Changing a Minibinder Against a Peptidase M23 Domain-Containing Protein, One Step at a Time

The target is a Peptidase M23 domain-containing protein from Actinomycetota.

Target sequence: MPTFLILASLILIPPIPGATQVKDFDLPVSTYAAGHRGVDYLSTFGTPVLAAADGVITHAGVIANRWTITVTHNNLRTTYEPVKPVINFGDFVRQGQIIGYLQQNGSHCFPESCLHFGLKEGKTYLNPIINSFRTYPRLLPLFS
Starting binder sequence: DDIEITDDMSEEEVIKTLIRAANLAAENGLDNYDDLAPIDDLVKEAAKVIKRRGYDPEEILRRLKAANKKKSLAYDLAIERLEQLLGVRVW

The predicted pose of the binder on its target:
Amino acid sequence: MPTFLILASLILIPPIPGATQVKDFDLPVSTYAAGHRGVDYLSTFGTPVLAAADGVITHAGVIANRWTITVTHNNLRTTYEPVKPVINFGDFVRQGQIIGYLQQNGSHCFPESCLHFGLKEGKTYLNPIINSFRTYPRLLPLFS
Amino acid sequence: DDIEITDDMSEEEVIKTLIRAANLAAENGLDNYDDLAPIDDLVKEAAKVIKRRGYDPEEILRRLKAANKKKSLAYDLAIERLEQLLGVRVW
Repeated sequence: MPTFLILASLILIPPIPGATQVKDFDLPVSTYAAGHRGVDYLSTFGTPVLAAADGVITHAGVIANRWTITVTHNNLRTTYEPVKPVINFGDFVRQGQIIGYLQQNGSHCFPESCLHFGLKEGKTYLNPIINSFRTYPRLLPLFS
Repeated sequence: DDIEITDDMSEEEVIKTLIRAANLAAENGLDNYDDLAPIDDLVKEAAKVIKRRGYDPEEILRRLKAANKKKSLAYDLAIERLEQLLGVRVW
């Protein structure tokens, strides 16, 4: 059966357009060492948070007393914390779609409201700024 | 440093390992779910050993709660996940 191998692209937009990045990606040298497995953006309570790319909501709820959203984009996942969701598990979302609103409780920069934005491939955390453009192989069937 | 839970650990070793990891995460300021995912992974392994060996989940949880003196997120995550995985709640 003939198939085509293509390179698909994932492009990440900022989840809060124009927000100042106040904490960089800083992969820890060991599992529990100091570091940061994502980036933080400074904003305000109630700011709309956007899906960085097309995907499916694979988590939207509270973990250890803070709202967390995960969007799955094929082999990649983005995380958004603390964000009170307006979407549910299993929903498809478009890039730029509002997925929730930034919270103060659970913010890394409390009492200010900072968004933690993470990118993961399998168990590997990636700098979402450097990896805002990704390609991956995809097989397309010739017939439905 | 590698902090692991292995199938041959005693109940005391499992408890001490969980406490060591949670303390280290708290001391190093790990304060979001992505940075604390290793705690979640460690707890999943601990739950498997506890179930397989027939260790006392309520005693283990009591020890973790007692060690959580500053109510760090690392401990809150560890306790919440372990309660969920073992189907118990300790007051």

Nobody has measured binding here: the structures, and the effects attributed to each change, are all computed by a structure prediction model.

Asn28 sits in the binder's first helix. Its side chain hydrogen-bonds to the backbone of target Tyr32, and it packs against target Ala33 and Ala34. The first candidate makes the change Asn28→Leu in the starting design. Does a greasy side chain of similar size serve as well? It is predicted to destabilize the complex, so the starting design remains the running best. The model does not settle on a reliable arrangement for Leu28, so its contacts cannot be read. A plausible reason is that leucine's side chain cannot hydrogen-bond, leaving the Tyr32 backbone without its partner.

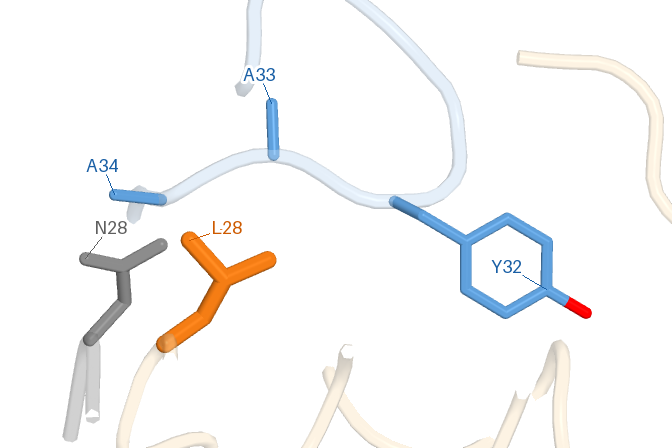
Asn28→Leu in close-up, with the old side chain gray, the new one orange and target residues Tyr32, Ala33 and Ala34 blue. Throughout, dashed lines are the polar contacts of just the one model drawn; some don't hold up in repeat predictions, and the text doesn't count them.

Asp34, in the binder's second helix, has a side chain that hydrogen-bonds to target Thr79 and His116. It also packs on both of them and on target Tyr125, while its backbone hydrogen-bonds to Tyr125. What happens with Asp34→His, which swaps a small acid for a larger ring? This candidate, too, is predicted to destabilize the complex, and the starting design stays in place. Again the predicted pose is too uncertain to list new contacts. The likely problem is the loss of a compact, negatively charged group beside target His116, where a second histidine is bulkier and lacks that charge.

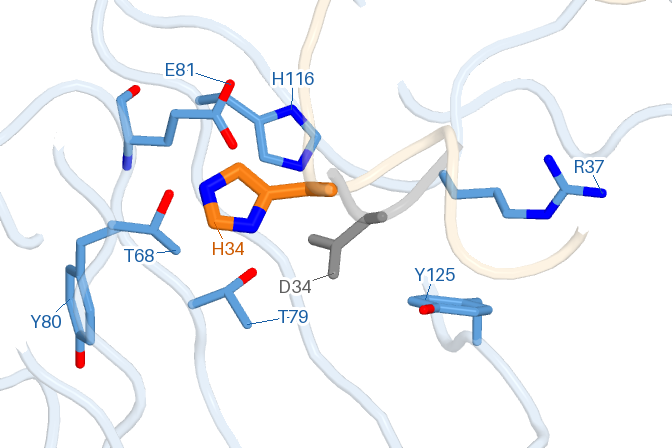
Asp34→His in close-up, the variant laid onto the earlier design's pose, with target residues including Thr79, His116 and Tyr125.

Next door, Tyr33 packs on target Ile63, and its backbone hydrogen-bonds to target Glu81. The candidate Tyr33→Ile gives up an aromatic ring and a hydroxyl for a smaller, purely hydrophobic side chain. Is that a loss? On the contrary, the change is predicted to stabilize the complex strongly, and Ile33 is carried forward in the new running best. Ile33 still packs on Ile63, adds packing on Glu81 and keeps the backbone hydrogen bond. Perhaps a compact hydrophobic group simply suits Ile63 better, though so modest a shift in contacts does not fully explain so large an effect.

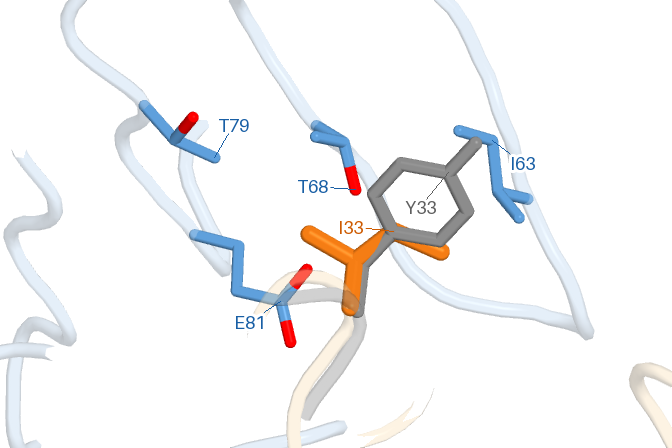
Tyr33→Ile in close-up, with target residues Ile63, Thr68, Thr79 and Glu81.

Return to Asn28, which in the running best still bonds to the Tyr32 backbone and packs on Ala33 and Ala34. Could another polar side chain do its job? The candidate Asn28→His is predicted to leave the complex about as stable as before, and Asn28 is kept. His28 reproduces all of those contacts, although the backbone hydrogen bond from binder Asp31 to target Arg66 disappears. Since histidine can also hydrogen-bond, the near-tie is what one would expect if that ability is what counts here.

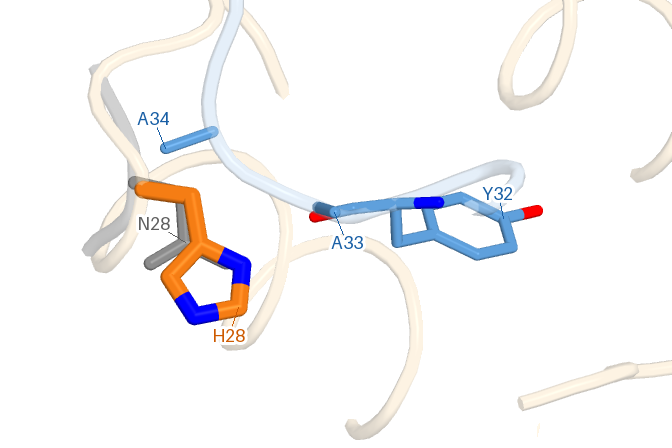
Asn28→His in close-up, with target residues Tyr32, Ala33 and Ala34.

The next candidate joins two changes, Ile3→Phe and Asn28→Val. Ile3, in a loop near the start of the binder, packs on target Tyr32; Asn28 has the contacts just described. Can more aromatic surface at one position accompany a small hydrophobic residue at the other? The pair is predicted to destabilize the complex, and neither change is kept. Phe3 still packs on Tyr32, but Val28 retains only Ala34. Elsewhere, Ile33 gains packing on target Arg66 and Leu30 loses its packing on Tyr32. Valine's inability to hydrogen-bond through its side chain may contribute, but the two changes were not separated.

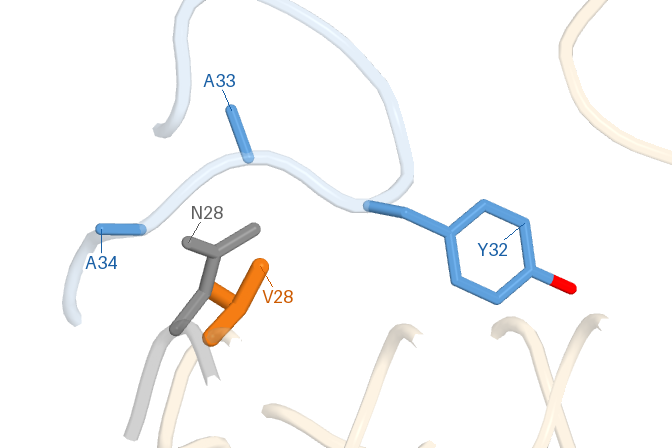
The Asn28→Val part of the paired change in close-up, with target residues Tyr32, Ala33 and Ala34.

At the very start of the chain, Asp1 lies in a loop and packs on target Tyr32. Does it matter if this charged residue becomes a long, hydrophobic one, Asp1→Met? Hardly: the complex is predicted to be about as stable as before, and Asp1 stays. Met1 leaves Tyr32 and makes only slight contact with target Ser30. The contact at this end of the chain probably contributes little.

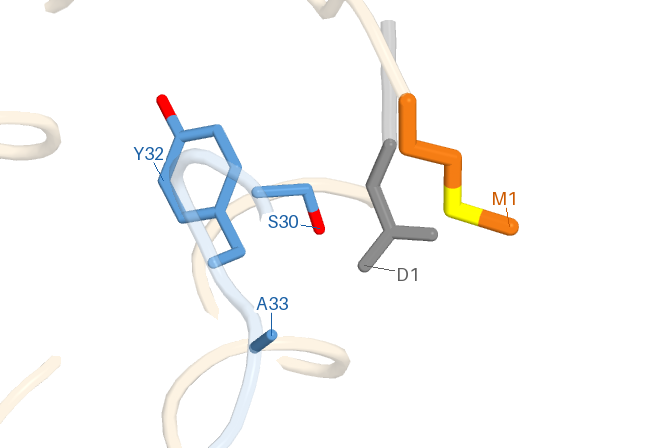
Asp1→Met in close-up, with target residues Ser30, Tyr32 and Ala33.

Leu30, in the loop after the first helix, and Ile39, in the second helix, both pack on target Tyr32. One candidate exchanges their shapes: Leu30→Ile together with Ile39→Leu. Both side chains stay hydrophobic and keep their size, so is the result neutral? It is predicted to destabilize the complex, and the running best is unchanged. Ile30 still packs on Tyr32, while Leu39 makes only light contact with it. Ile33 gains Arg66 and Asp34 gains a hydrogen bond to Tyr125, but binder Asn32 no longer packs on target His116. The contacts point both ways, and the test cannot say which change is responsible.

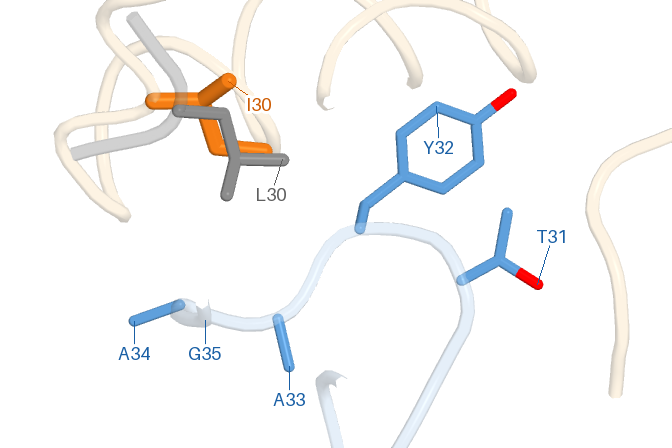
The Leu30→Ile part of the paired change in close-up, with target residues Thr31, Tyr32, Ala33, Ala34 and Gly35.

Now consider the fourth helix, where Glu80's side chain hydrogen-bonds to the backbone of target Ala64. Is that bond worth more than the broad aromatic surface brought by Glu80→Trp? The prediction favors the surface: the change is predicted to stabilize the complex, and Trp80 joins Ile33 in the running best. Trp80 packs on target Ile63 and Ala64, and neighboring Leu77 now packs on Ala64 as well. A large hydrophobic side chain plausibly suits this nonpolar patch better than a charged one.

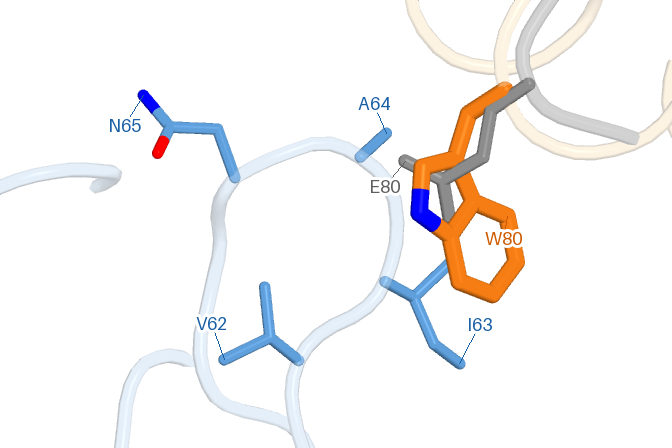
Glu80→Trp in close-up, with target residues Val62, Ile63, Ala64 and Asn65.

If one aromatic ring fits there, would another? Leu77, also in the fourth helix, packs on target Ala64, and the candidate Leu77→Phe enlarges it. The change is predicted to destabilize the complex, so Leu77 remains. Phe77 packs on both Ile63 and Ala64, which on paper is more contact, not less. The contacts therefore do not explain the result; crowding near Trp80 is one possibility.

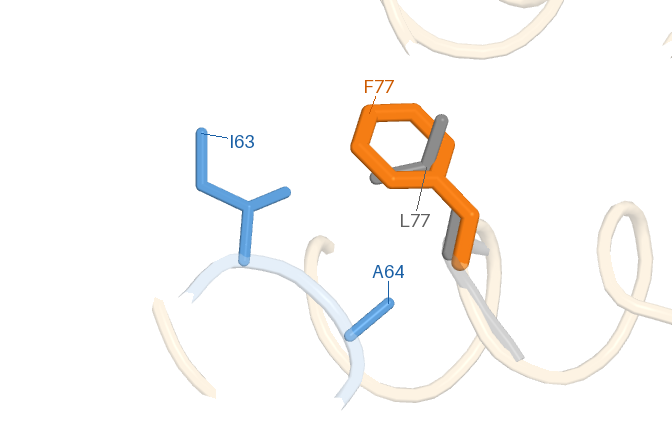
Leu77→Phe in close-up, with target residues Ile63 and Ala64.

Asp31 lies in the loop leading into the second helix. Its backbone hydrogen-bonds to target Arg66 and His108, and its side chain both hydrogen-bonds to and packs on His108. How much of this depends on the acid? With Asp31→Thr, the complex is predicted to be about as stable as before, and Asp31 is retained. Thr31 keeps the backbone bond to Arg66 and a hydrogen bond to His108, but loses the backbone bond to His108 and the packing. Threonine's polar side chain may be enough here, without a charge.

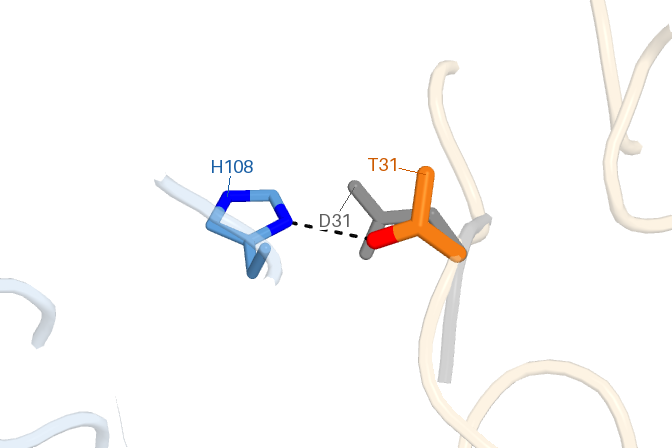
Asp31→Thr in close-up, with target residue His108.

Another paired candidate works on the second helix: Ala37→Glu and Ile39→Leu. Ala37 only grazes target Tyr125, and Ile39 packs on Tyr32. What do an added acid and a reshaped hydrophobic residue do together? The pair is predicted to stabilize the complex, and both changes enter the running best. Glu37 forms salt bridges with target Arg77 and Lys120 and hydrogen-bonds to Tyr125. Leu39 touches Tyr32 only lightly, while the backbone of binder Pro38 gains a hydrogen bond to Tyr32. The new opposite-charge pairing is a natural explanation, but this test alone does not divide the credit.

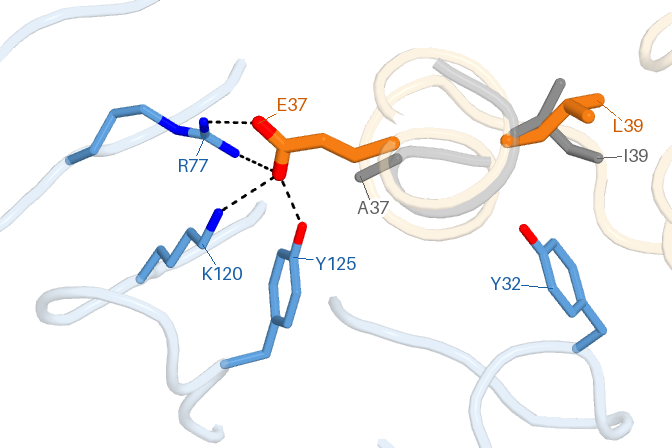
Ala37→Glu and Ile39→Leu in close-up, with target residues Tyr32, Arg77, Lys120 and Tyr125.

Asn32, at the end of the loop before the second helix, packs on target His108 and His116. Would a larger ring, Asn32→His, find more to hold? It does find more, yet it is predicted to destabilize the complex, and Asn32 stays. His32 hydrogen-bonds to target Asp40 and packs on Glu81, His108 and His116. Ile33 also gains Arg66 and Thr68, and Asp34's backbone gains a bond to Glu81; only Pro38's backbone bond to Tyr32 is lost. The listed contacts do not account for the decline, though the bulkier ring may disturb a tight spot.

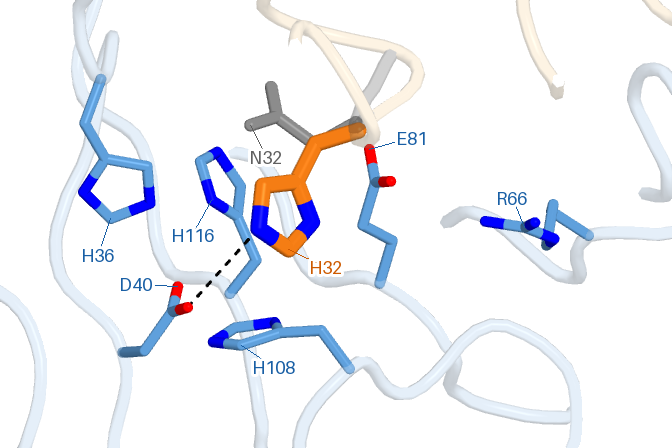
Asn32→His in close-up, with target residues including Asp40, Glu81, His108 and His116.

Asp35, in the second helix, is devoted to target Arg37: it forms a salt bridge with it, exchanges hydrogen bonds with its backbone, and packs on it and on His36. Can the wide ring of Asp35→Tyr compensate for losing the charge? This candidate is predicted to destabilize the complex, so Asp35 is kept. Tyr35 packs on His36, Arg37, His108 and His116, and its backbone bonds to Tyr125. However, the salt bridge is gone, as are Glu37's bond to Tyr125 and Pro38's to Tyr32. Losing the negative charge opposite an arginine is the likeliest cost.

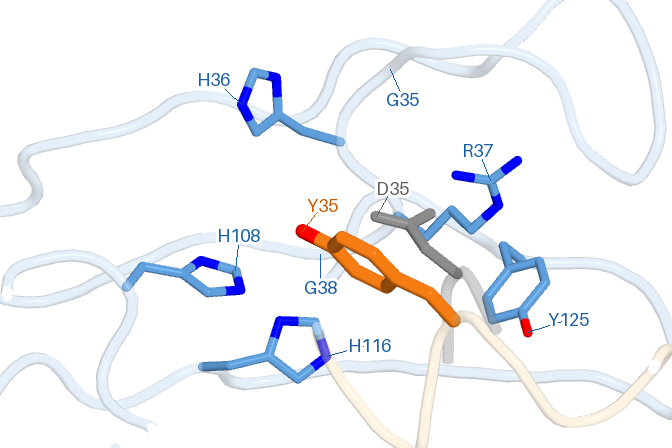
Asp35→Tyr in close-up, with target residues including His36, Arg37, His108, His116 and Tyr125.

Glu37 now holds salt bridges to Arg77 and Lys120 and a hydrogen bond to Tyr125. Is its charge needed, or only its shape? Glu37→Gln tests that almost directly, since glutamine is nearly the same size but neutral. The change is predicted to destabilize the complex, and Glu37 stays. Gln37 merely packs on Tyr125, although Pro38 gains packing on Arg37. This suggests that the negative charge does real work beside two positively charged target residues.

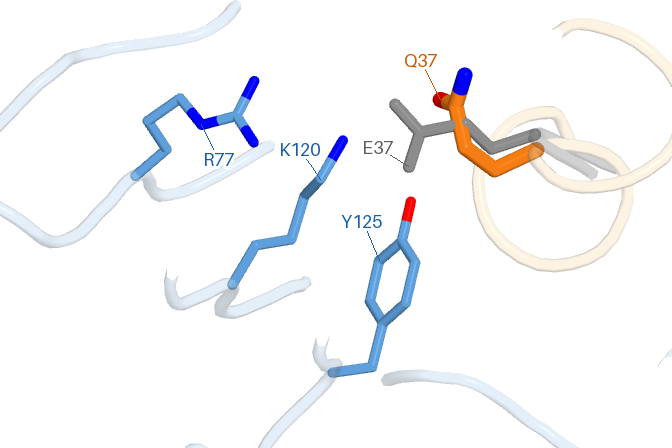
Glu37→Gln in close-up, with target residues Arg77, Lys120 and Tyr125.

Leu30 packs on Tyr32 from its loop. Could a long, charged side chain reach further, as in Leu30→Arg? It reaches, but the change is predicted to destabilize the complex, and Leu30 remains. Arg30's side chain hydrogen-bonds to the backbones of target Thr31, Tyr32 and Ala33 and still packs on Tyr32. It also lies close to target Arg37, and repulsion between like charges may outweigh those new bonds.

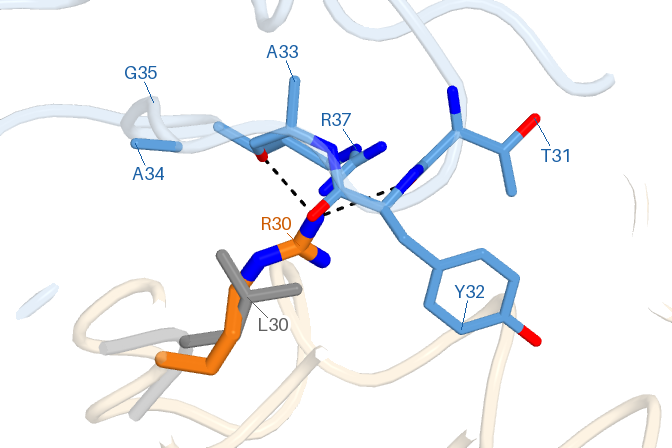
Leu30→Arg in close-up, with target residues including Thr31, Tyr32, Ala33 and Arg37.

What if the same leucine is cut back instead, with Leu30→Ala? The complex is predicted to be about as stable as before, and Leu30 is again retained. Ala30 has no lasting contact with the target, so the packing on Tyr32 is lost at little apparent cost. Leucine's contribution at this position is probably small.

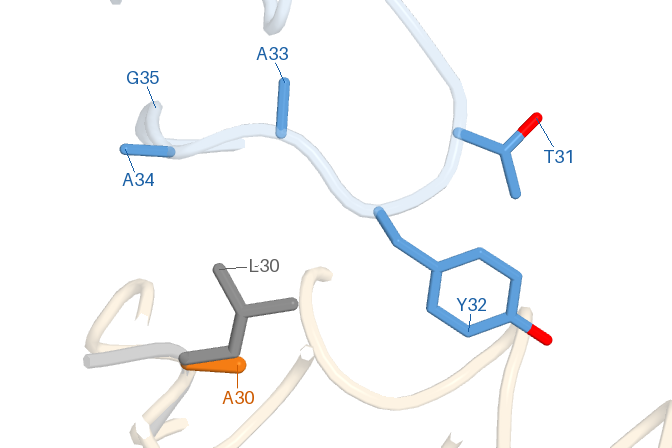
Leu30→Ala in close-up, with target residues Thr31, Tyr32, Ala33, Ala34 and Gly35.

One more candidate changes Glu37→Leu and Leu39→Arg together. Glu37 carries the salt bridges to Arg77 and Lys120, whereas Leu39 only brushes Tyr32. Can a charge be given up at one position and a different one added at the other? The pair is predicted to destabilize the complex severely, and neither change is adopted. Leu37 barely meets Tyr125; Arg39 packs on Tyr32, but Pro38 loses both its packing and its backbone bond there. Removing the acid probably hurts, as the glutamine candidate suggests, but the share due to Arg39 is unknown.

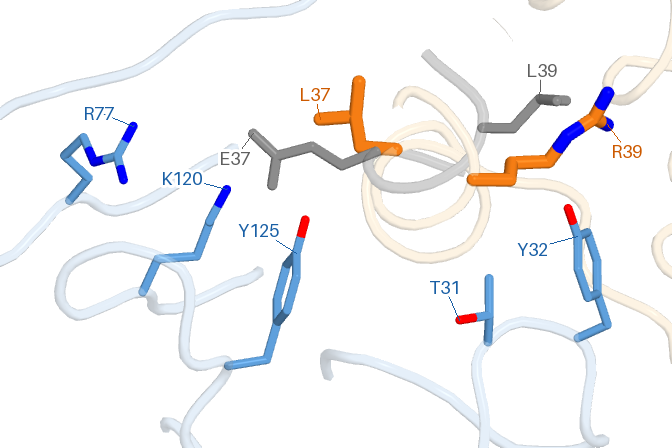
Glu37→Leu and Leu39→Arg in close-up, with target residues Thr31, Tyr32, Arg77, Lys120 and Tyr125.

The overall best is therefore the running best carrying Ile33, Trp80, Glu37 and Leu39, predicted to form a far more stable complex than the starting design.

Final binder sequence: DDIEITDDMSEEEVIKTLIRAANLAAENGLDNIDDLEPLDDLVKEAAKVIKRRGYDPEEILRRLKAANKKKSLAYDLAIWRLEQLLGVRVW

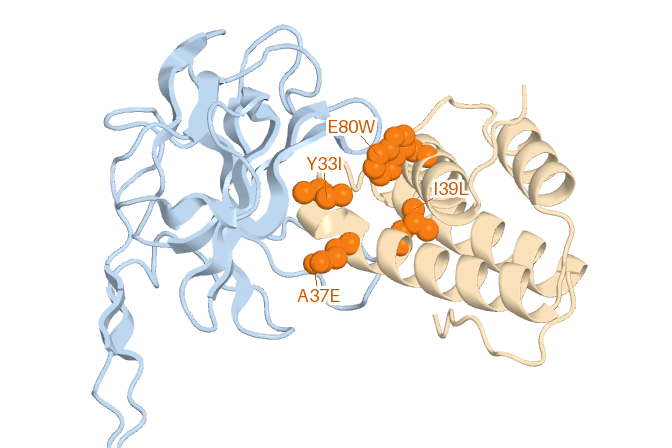
The whole final complex, target pale blue and binder pale orange, with the side chains that differ from the start as orange spheres.

What, then, does this target want from a binder? The predictions favor a second helix that combines one compact hydrophobic residue with several acids. Position 33 favors isoleucine over tyrosine against Ile63. Position 37 favors glutamate facing Arg77 and Lys120, and neutral glutamine is a poor substitute. Asp35 answers Arg37, and Asp34 meets Thr79, His116 and Tyr125; the one replacement tried at each is predicted to do harm.

On the fourth helix, position 80 favors a broad aromatic side chain over Val62, Ile63 and Ala64, but position 77 favors leucine over phenylalanine. Position 28 favors a side chain that can hydrogen-bond to the Tyr32 backbone: asparagine and histidine are nearly equal, leucine is worse, and valine was seen only in an unfavorable pair. At position 32, asparagine is favored over histidine, for reasons the contacts leave open.

Other positions are more forgiving. Asp1 tolerates methionine, Asp31 tolerates threonine, and Leu30 tolerates alanine. Position 39 is unresolved, because leucine there appeared in one unfavorable pair and one favorable pair. The things to avoid are a positive charge at position 30, near Arg37, the loss of acids that face the target's basic residues, and the assumption that more contacts always mean a better predicted complex.